The target is an Immunity protein 45 domain-containing protein from Pseudomonadota.

Target sequence: MDTADLQPQIRADWQPLSQLVVPGLWRGTVLRITAAQWPYEPVVDLMCLESRVSDCGLSLIVCTGQKAGLTLIELPLEAKFQPDASSLSVEWLRANWGRWIYPECSVEQVLVIPQYPSNMCINHREAAASLDLQVE

Starting minibinder sequence: MELSIEEKVDALLEYFLKNEKVAKILSQMPEEEIKAILRYLIEKRGGDPAMYRHILRYFLFKFFDEDFDALQ

The predicted pose of the binder on its target:
């Protein structure tokens, strides 16, 4: 029996929002959008945070590009999967994407990752090649 | 009786202008351009008063790179 690889069965990879089977997305989840009318970048990442606004539960902040650090939206409390948890309802998100988030990106084009990888398995060969692109 | 689209635009703009800091930001843009944008946002996001604060947040975010809740 081959047991050479004991790493976690699956590394977090981007998955289409439309194909998620889980009902909720924990705070720290990243949504990748295509930015048809985003004036700076063709692709932008949003992160789900616990909201600091008293009548909201969760917010989406821009992580990348020219608008990084700005809050795109404070989500209503009904966007939470459970009232006591910092998790975003997948059903609500699909149903309310255009009204609440970004109608210029089709909900079918949204990709999701549970968190940015802190450090994926490093392929030393690929990493070394990347660094050599910077060296003369 | 449901308001016309132009009545919804006017009501939403009135809501925006109640905030002094927002009104100052809006002075940078012609009123007719503001109204055209509000018409589009009402079509996409709804024009009922429950959506006004959401639309204001998005408007400032998209067109002025401002965080409404940080203006206080």
């Amino acid at each position: 029996m081959d047991t050479a690889d004991l790493q976690p069965q699956i590394r977090a990879d981007w998955q289409p929002l439309s194909q998620l089977v889980v009902p909720g997305l924990w705070r720290g989840t990243v949504l990748r959008i295509t930015a048809a009318q985003w004036p700076y970048e063709p692709v932008v990442d949003l992160m789900c945070l616990e909201s600091r606004v008293s009548d909201c539960g969760l917010s989406l902040i821009v992580c990348t590009g020219q608008k990084a650090g700005l809050t795109l939206i404070e989500l209503p409390l009904e966007a939470k999967f459970q009232p006591d948890a910092s998790s975003l309802s997948v059903e609500w998100l699909r149903a309310n994407w255009g009204r609440w988030i970004y109608p210029e990106c089709s909900v079918e084009q949204v990709l999701v990752i549970p968190q940015y990888p802190s450090n994926m398995c490093i392929n030393h060969r690929e990493a070394a090649a990347s660094l050599d692109l910077q060296v003369e | 009786m449901e308001l016309s689209i132009e009545e919804k635009v006017d009501a939403l703009l009135e809501y925006f202008l109640k905030n002094e800091k927002v009104a100052k930001i809006l002075s940078q843009m012609p009123e007719e351009e503001i109204k055209a944008i509000l018409r589009y946002l009402i079509e996409k996001r709804g024009g009922d008063p429950a959506m006004y604060r959401h639309i204001l947040r998005y408007f400032l975010f998209k067109f002025f790179d401002e965080d409404f809740d940080a203006l206080q």

Every structure here is a prediction, and every verdict on binding is computed from those structures rather than measured.

The first trial swaps the binder's tyrosine 58 to arginine and aspartate 67 to serine. Relative to the starting design, our baseline, the pair is predicted to strongly disfavor complex formation. Tyr58, on helix 4, rests against the target's Tyr102, while Asp67, in a loop, only grazes the target's Thr71. The variant has no reliable pose. Losing an aromatic contact is the likelier cause, though the two swaps are not separated.

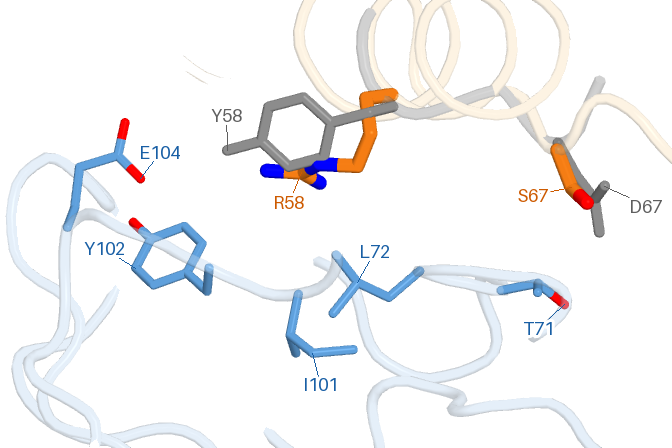
Tyrosine 58 to arginine and aspartate 67 to serine near the target's Thr71, Tyr102 and Glu104, with old side chains in gray, new ones in orange and target residues in blue. The close-ups each come from a single predicted structure, whose polar contacts are dashed; some don't hold up in repeat predictions, and the text doesn't count them.

Next comes arginine 45 to lysine, on helix 3. Predicted engagement of the target intensifies, and this becomes the baseline. Arg45 hydrogen-bonds to the backbone of the target's Arg99, Trp100 and Ile101. Lysine keeps only the bonds to Arg99 but adds packing on Pro103. Elsewhere, the binder's Tyr58 gains contacts with Pro103 and Glu104, and its Arg53 gives up a salt bridge to the target's Asp55. The slimmer side chain may let the binder settle closer around Pro103.

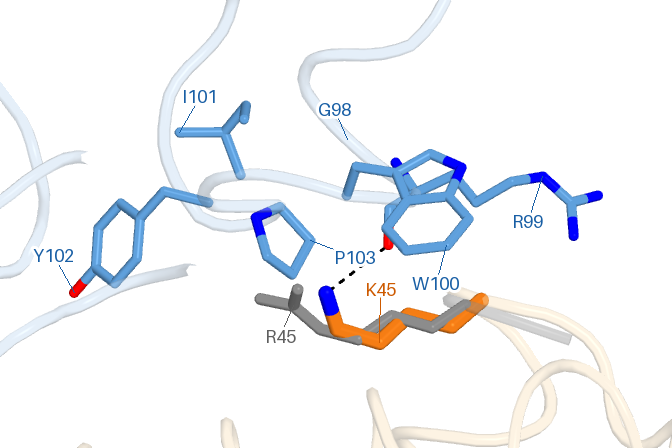
Arginine 45 to lysine beside the target's Arg99, Trp100, Ile101 and Pro103.

The variant with lysine 45 to methionine and phenylalanine 61 to glutamate, modelled with the target, is seemingly a much weaker binder. Phe61, on helix 4, lies against the target's Trp38, Val62, Lys67, Leu70, Thr71 and Leu72. Glutamate would bring a charge into that largely greasy patch, and methionine lacks lysine's hydrogen-bonding amine. Either could explain why no convincing pose emerges.

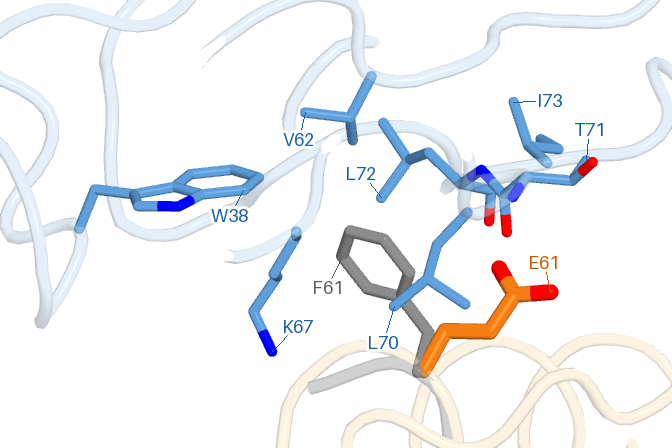
Phenylalanine 61 to glutamate, laid onto the baseline's pose, among the target's Trp38, Val62, Leu70 and Leu72.

Within the binder, swapping tyrosine 58 to glutamate sharply decreases predicted affinity. The baseline's ring packs on the target's Tyr102 and Pro103 and hydrogen-bonds to Glu104. With glutamate, the model finds no dependable placement. The swap removes the ring and would put a negative charge near Glu104, so both lost packing and repulsion are plausible.

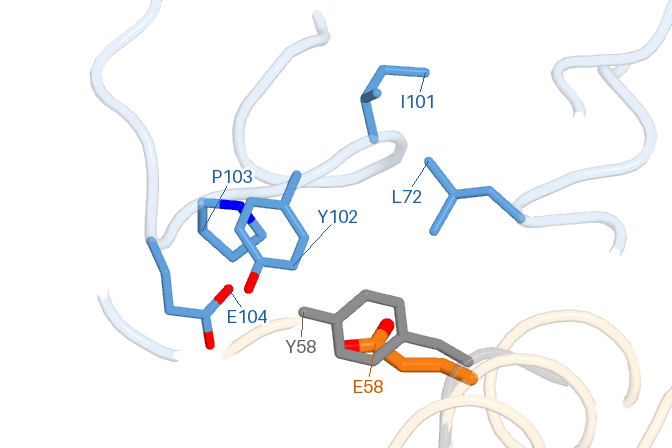
Tyrosine 58 to glutamate near the target's Tyr102, Pro103 and Glu104.

With tyrosine 58 to lysine applied, binding is also expected to be greatly reduced. A positive charge could in principle pair with the target's Glu104, yet the pose is again unresolved. Since both charges fare badly, the missing ring against Tyr102 and Pro103 is a better explanation than repulsion.

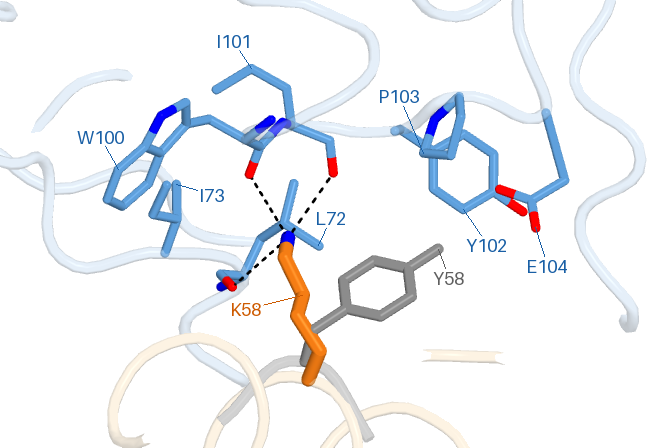
Tyrosine 58 to lysine near the target's Leu72, Tyr102, Pro103 and Glu104.

Relative to the baseline, swapping the binder's tyrosine 40 to tryptophan seems to leave predicted complex formation about the same. On helix 3, the tyrosine touches and hydrogen-bonds to the target's Glu104. Tryptophan packs on both Pro103 and Glu104, but that bond disappears, as does the one from the binder's Tyr58. Extra packing may offset the lost bonds, and the baseline stays.

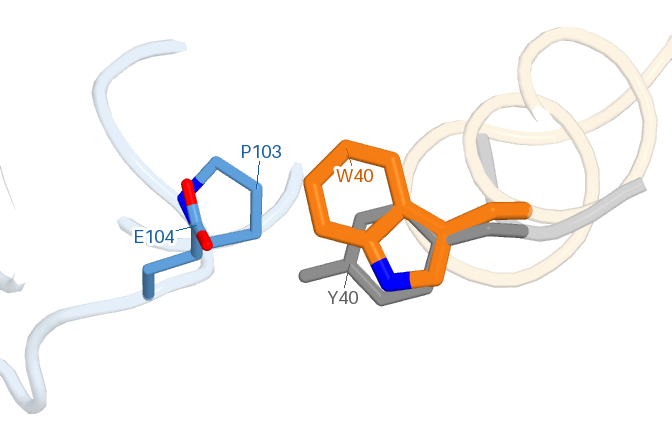
The binder's tyrosine 40 to tryptophan beside the target's Pro103 and Glu104.

The next trial pairs tyrosine 58 to phenylalanine with lysine 62 to phenylalanine, both on helix 4. Modelled engagement persists essentially unchanged, so neither is kept. Phe58 still packs on the target's Tyr102 and Pro103, suggesting that the ring matters more than the hydroxyl. Lys62 has a salt bridge to the target's Glu104 and a hydrogen bond to Tyr102, whereas Phe62 nestles against the target's Trp38, Pro39, Tyr40, Leu72 and Tyr102. Nonpolar contact may be making up for polar contact.

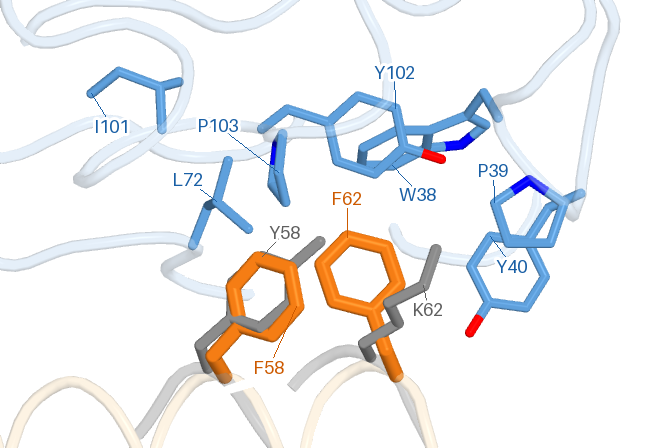
Lysine 62 to phenylalanine and tyrosine 58 to phenylalanine among the target's Trp38, Tyr40, Tyr102 and Pro103.

The variant with isoleucine 37 to lysine and tyrosine 40 to phenylalanine, both on the binder's helix 3, is modelled as a stronger binder and becomes the baseline. Position 37 makes no lasting target contact before or after. Phe40 trades the hydrogen bond to the target's Glu104 for packing on Pro103, while still touching Glu104, and the binder's Lys62 gains a bond to the target's Gln37 backbone. Rings pack well on proline, but tryptophan made the same contacts without a gain, so Phe40 cannot take sole credit.

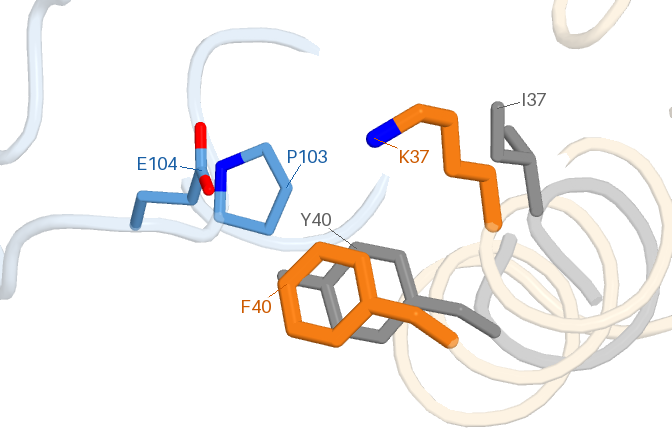
The binder's tyrosine 40 to phenylalanine and isoleucine 37 to lysine, with the target's Pro103 and Glu104.

Swapping aspartate 48 to glutamate and leucine 56 to methionine does not appreciably alter the binder's predicted affinity. Either acid at loop position 48 forms a salt bridge with the target's Arg99, and position 56, on helix 4, has no steady target contact in either form. The interface chemistry is preserved, and the baseline stands.

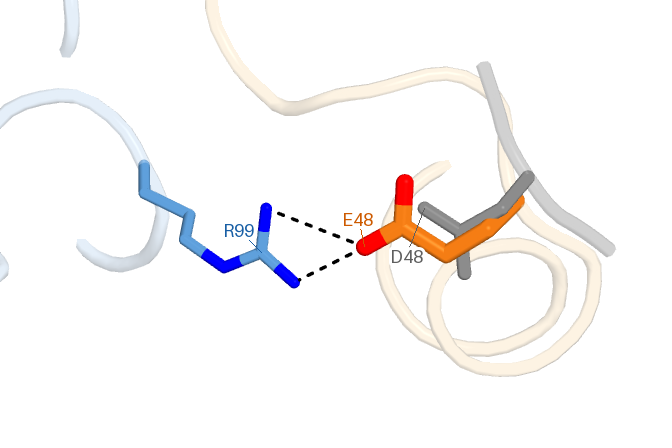
Aspartate 48 to glutamate beside the target's Arg99.

With phenylalanine 64 to glutamine applied, predicted binding is reduced. Neither side chain at this helix 4 position makes regular contact with the target, so contacts don't explain the drop. The ring might help support the binder's own fold.

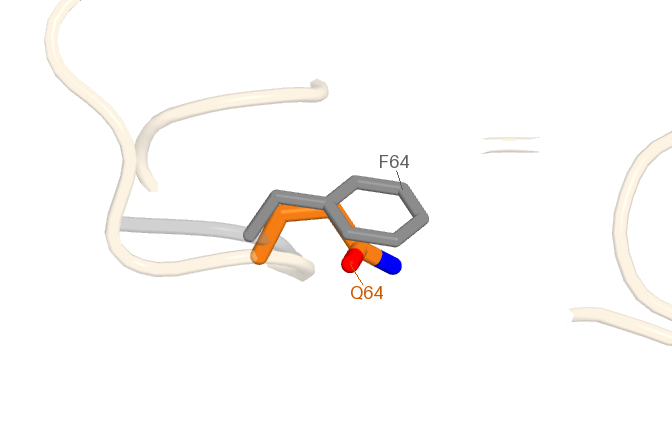
Phenylalanine 64 to glutamine, with no target residue close enough to draw.

Relative to the baseline, lysine 45 to arginine together with glycine 46 to proline is predicted to heavily disfavor the complex. Arg45 forms a salt bridge with the target's Glu104 but loses the hydrogen bonds to Arg99, as does the binder's His54. Pro46 now presses on Arg99, which glycine only brushed. Arginine did bond to Arg99 in the starting design, so the rigid proline may be distorting the loop after helix 3, though it is not tested alone.

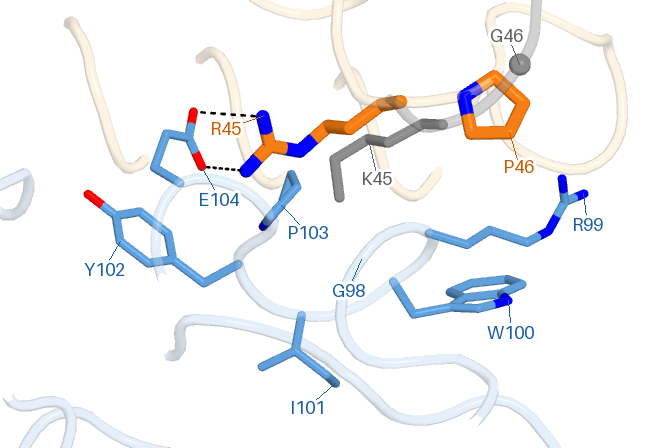
Lysine 45 to arginine and glycine 46 to proline near the target's Arg99, Pro103 and Glu104.

Another trial combines glutamate 2 to serine with phenylalanine 64 to glutamine. Computed engagement of the target wanes. Neither position, old or new, holds a contact with the target. The result resembles that of Gln64 alone, so the serine, in a loop at the start of the binder, offers no evident rescue.

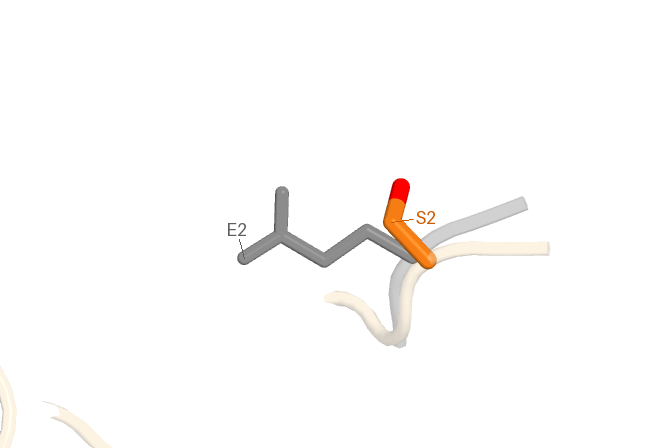
Glutamate 2 to serine, with no target residue within drawing range.

The histidine 54 to serine variant is modelled as a weaker binder. His54, on helix 4, packs on the target's Ile73 and Trp100 and hydrogen-bonds to the Arg99 backbone. Serine scarcely reaches Trp100, and the binder's Lys45 also slips off Pro103. Histidine offers both a flat surface and polar nitrogens, and serine is probably too short to stand in for either.

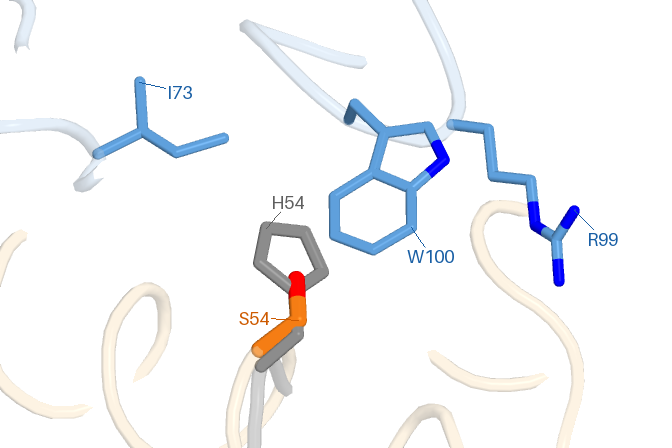
Histidine 54 to serine near the target's Ile73, Arg99 and Trp100.

Within the binder, lysine 44 to tryptophan plus tyrosine 58 to serine greatly decreases predicted affinity. Trp44, on helix 3, packs on the target's Pro103 as lysine did. Ser58, however, loses hold of Tyr102 and Pro103, and the binder's Lys45 and His54 shed contacts too. This fits the earlier cost of removing the ring at 58, although the tryptophan may contribute.

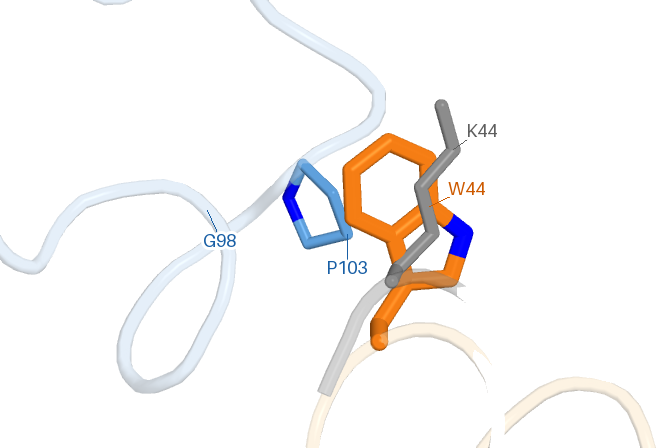
Lysine 44 to tryptophan beside the target's Gly98 and Pro103.

With leucine 56 to methionine applied alone, binding is expected to be maintained. One hydrophobic side chain replaces another, and neither stays in touch with the target. The baseline is unchanged, and the result suggests that Glu48 was also roughly neutral when paired with this swap.

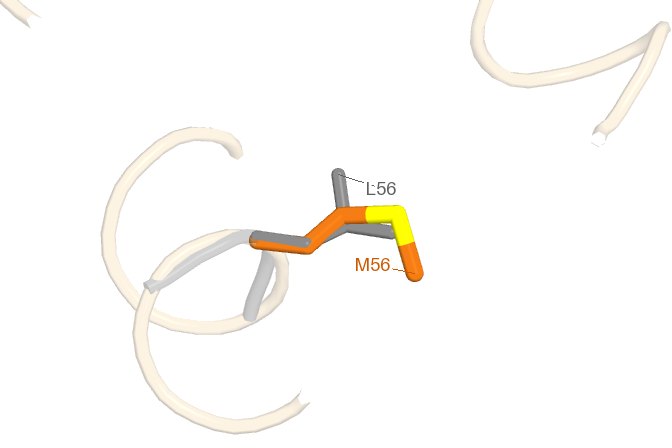
Leucine 56 to methionine, with no target residue near enough to show.

Relative to the baseline, histidine 54 to isoleucine with aspartate 65 to leucine is computed to strongly disfavor complex formation. Ile54 still touches the target's Trp100 but loses Ile73 and the backbone bond to Arg99. Asp65, in the loop after helix 4, forms a salt bridge with the target's Lys67, while leucine merely rests against the target's Tyr40, Gln66 and Lys67. Each swap removes a polar anchor, and both losses may count.

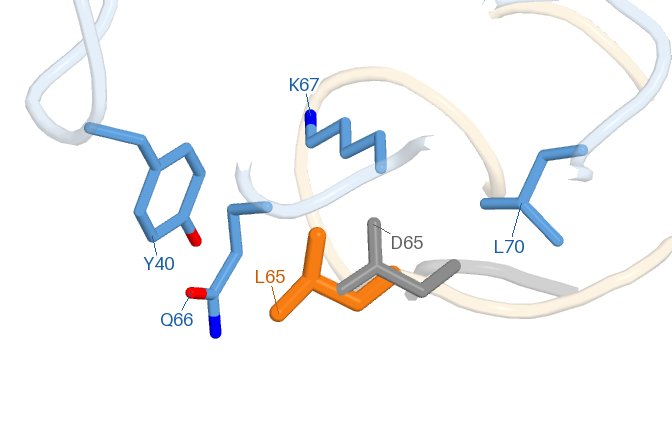
Aspartate 65 to leucine near the target's Tyr40, Gln66, Lys67 and Leu70.

Aspartate 48 to glutamate returns, now with arginine 57 to lysine. Predicted engagement intensifies, and both swaps enter the baseline. Glu48 keeps the salt bridge to the target's Arg99. On helix 4, Arg57 skims the target's Thr71 through Glu74, whereas lysine skims only Glu74, and the binder's Lys62 gains packing on Glu104. Glu48's earlier neutrality points toward Lys57 or the combination, but these small contact shifts don't clearly explain the gain.

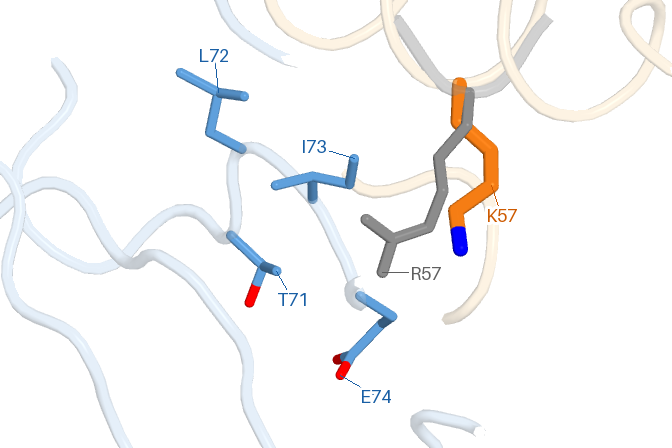
Arginine 57 to lysine alongside the target's Thr71, Leu72, Ile73 and Glu74.

The variant with tyrosine 58 to isoleucine and phenylalanine 61 to tyrosine is predicted to be a far weaker binder, with no trustworthy pose. Isoleucine is hydrophobic but offers no flat face to the target's Tyr102 and Pro103. Tyrosine would add a hydroxyl to the patch around the target's Val62 and Leu72. Losing the ring at 58 could be enough, so the effect of Tyr61 remains unknown.

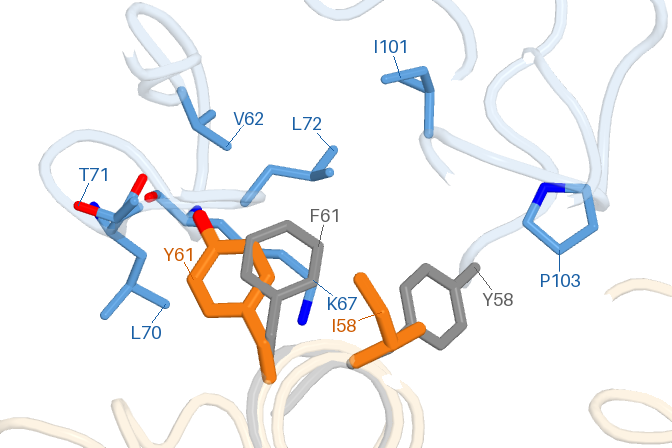
Phenylalanine 61 to tyrosine and tyrosine 58 to isoleucine, laid onto the baseline's pose, near the target's Val62, Leu72 and Pro103.

The best design overall carries isoleucine 37 to lysine, tyrosine 40 to phenylalanine, arginine 45 to lysine, aspartate 48 to glutamate and arginine 57 to lysine. It is predicted to bind far better than the starting design, with a confidently modelled interface.

Final sequence: MELSIEEKVDALLEYFLKNEKVAKILSQMPEEEIKAKLRFLIEKKGGEPAMYRHILKYFLFKFFDEDFDALQ

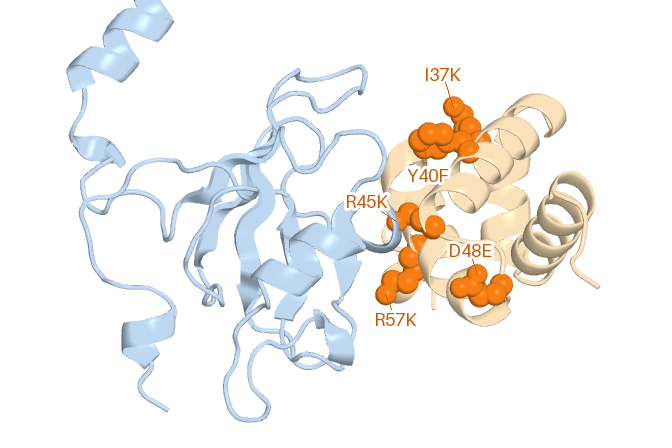
The whole final complex, with the target in pale blue, the binder in pale orange and side chains that differ from the start as orange spheres.

For this target, the predictions favor two aromatic anchors on the binder's helix 4. Position 58 wants a ring against the target's Tyr102 and Pro103, and every variant without one fares far worse. Phe61 covers the patch around the target's Trp38, Val62, Leu70 and Leu72, though it is never swapped alone. On helix 3, the favored design adds Phe40 and Lys44 against the target's Pro103.

Around the target's Arg99 and Trp100, the predictions favor lysine over arginine at binder position 45, an acid at 48 for the salt bridge, Met51 for packing, and histidine at 54 to both pack and bond to the backbone. The binder's Asp65 pairs with the target's Lys67, and its Lys62 with Glu104, though position 62 also accepts phenylalanine alongside Phe58. Lys37 and Lys57 belong to improving pairs but have no clear contact role.

The modelled results argue against charged, small or aliphatic residues at 58, serine at 54, and glutamine in place of Phe64, even though that ring has no steady target contact. They also counsel caution with a charge at 61, proline at 46, and aliphatic residues at 54 and 65, each seen only as part of a pair.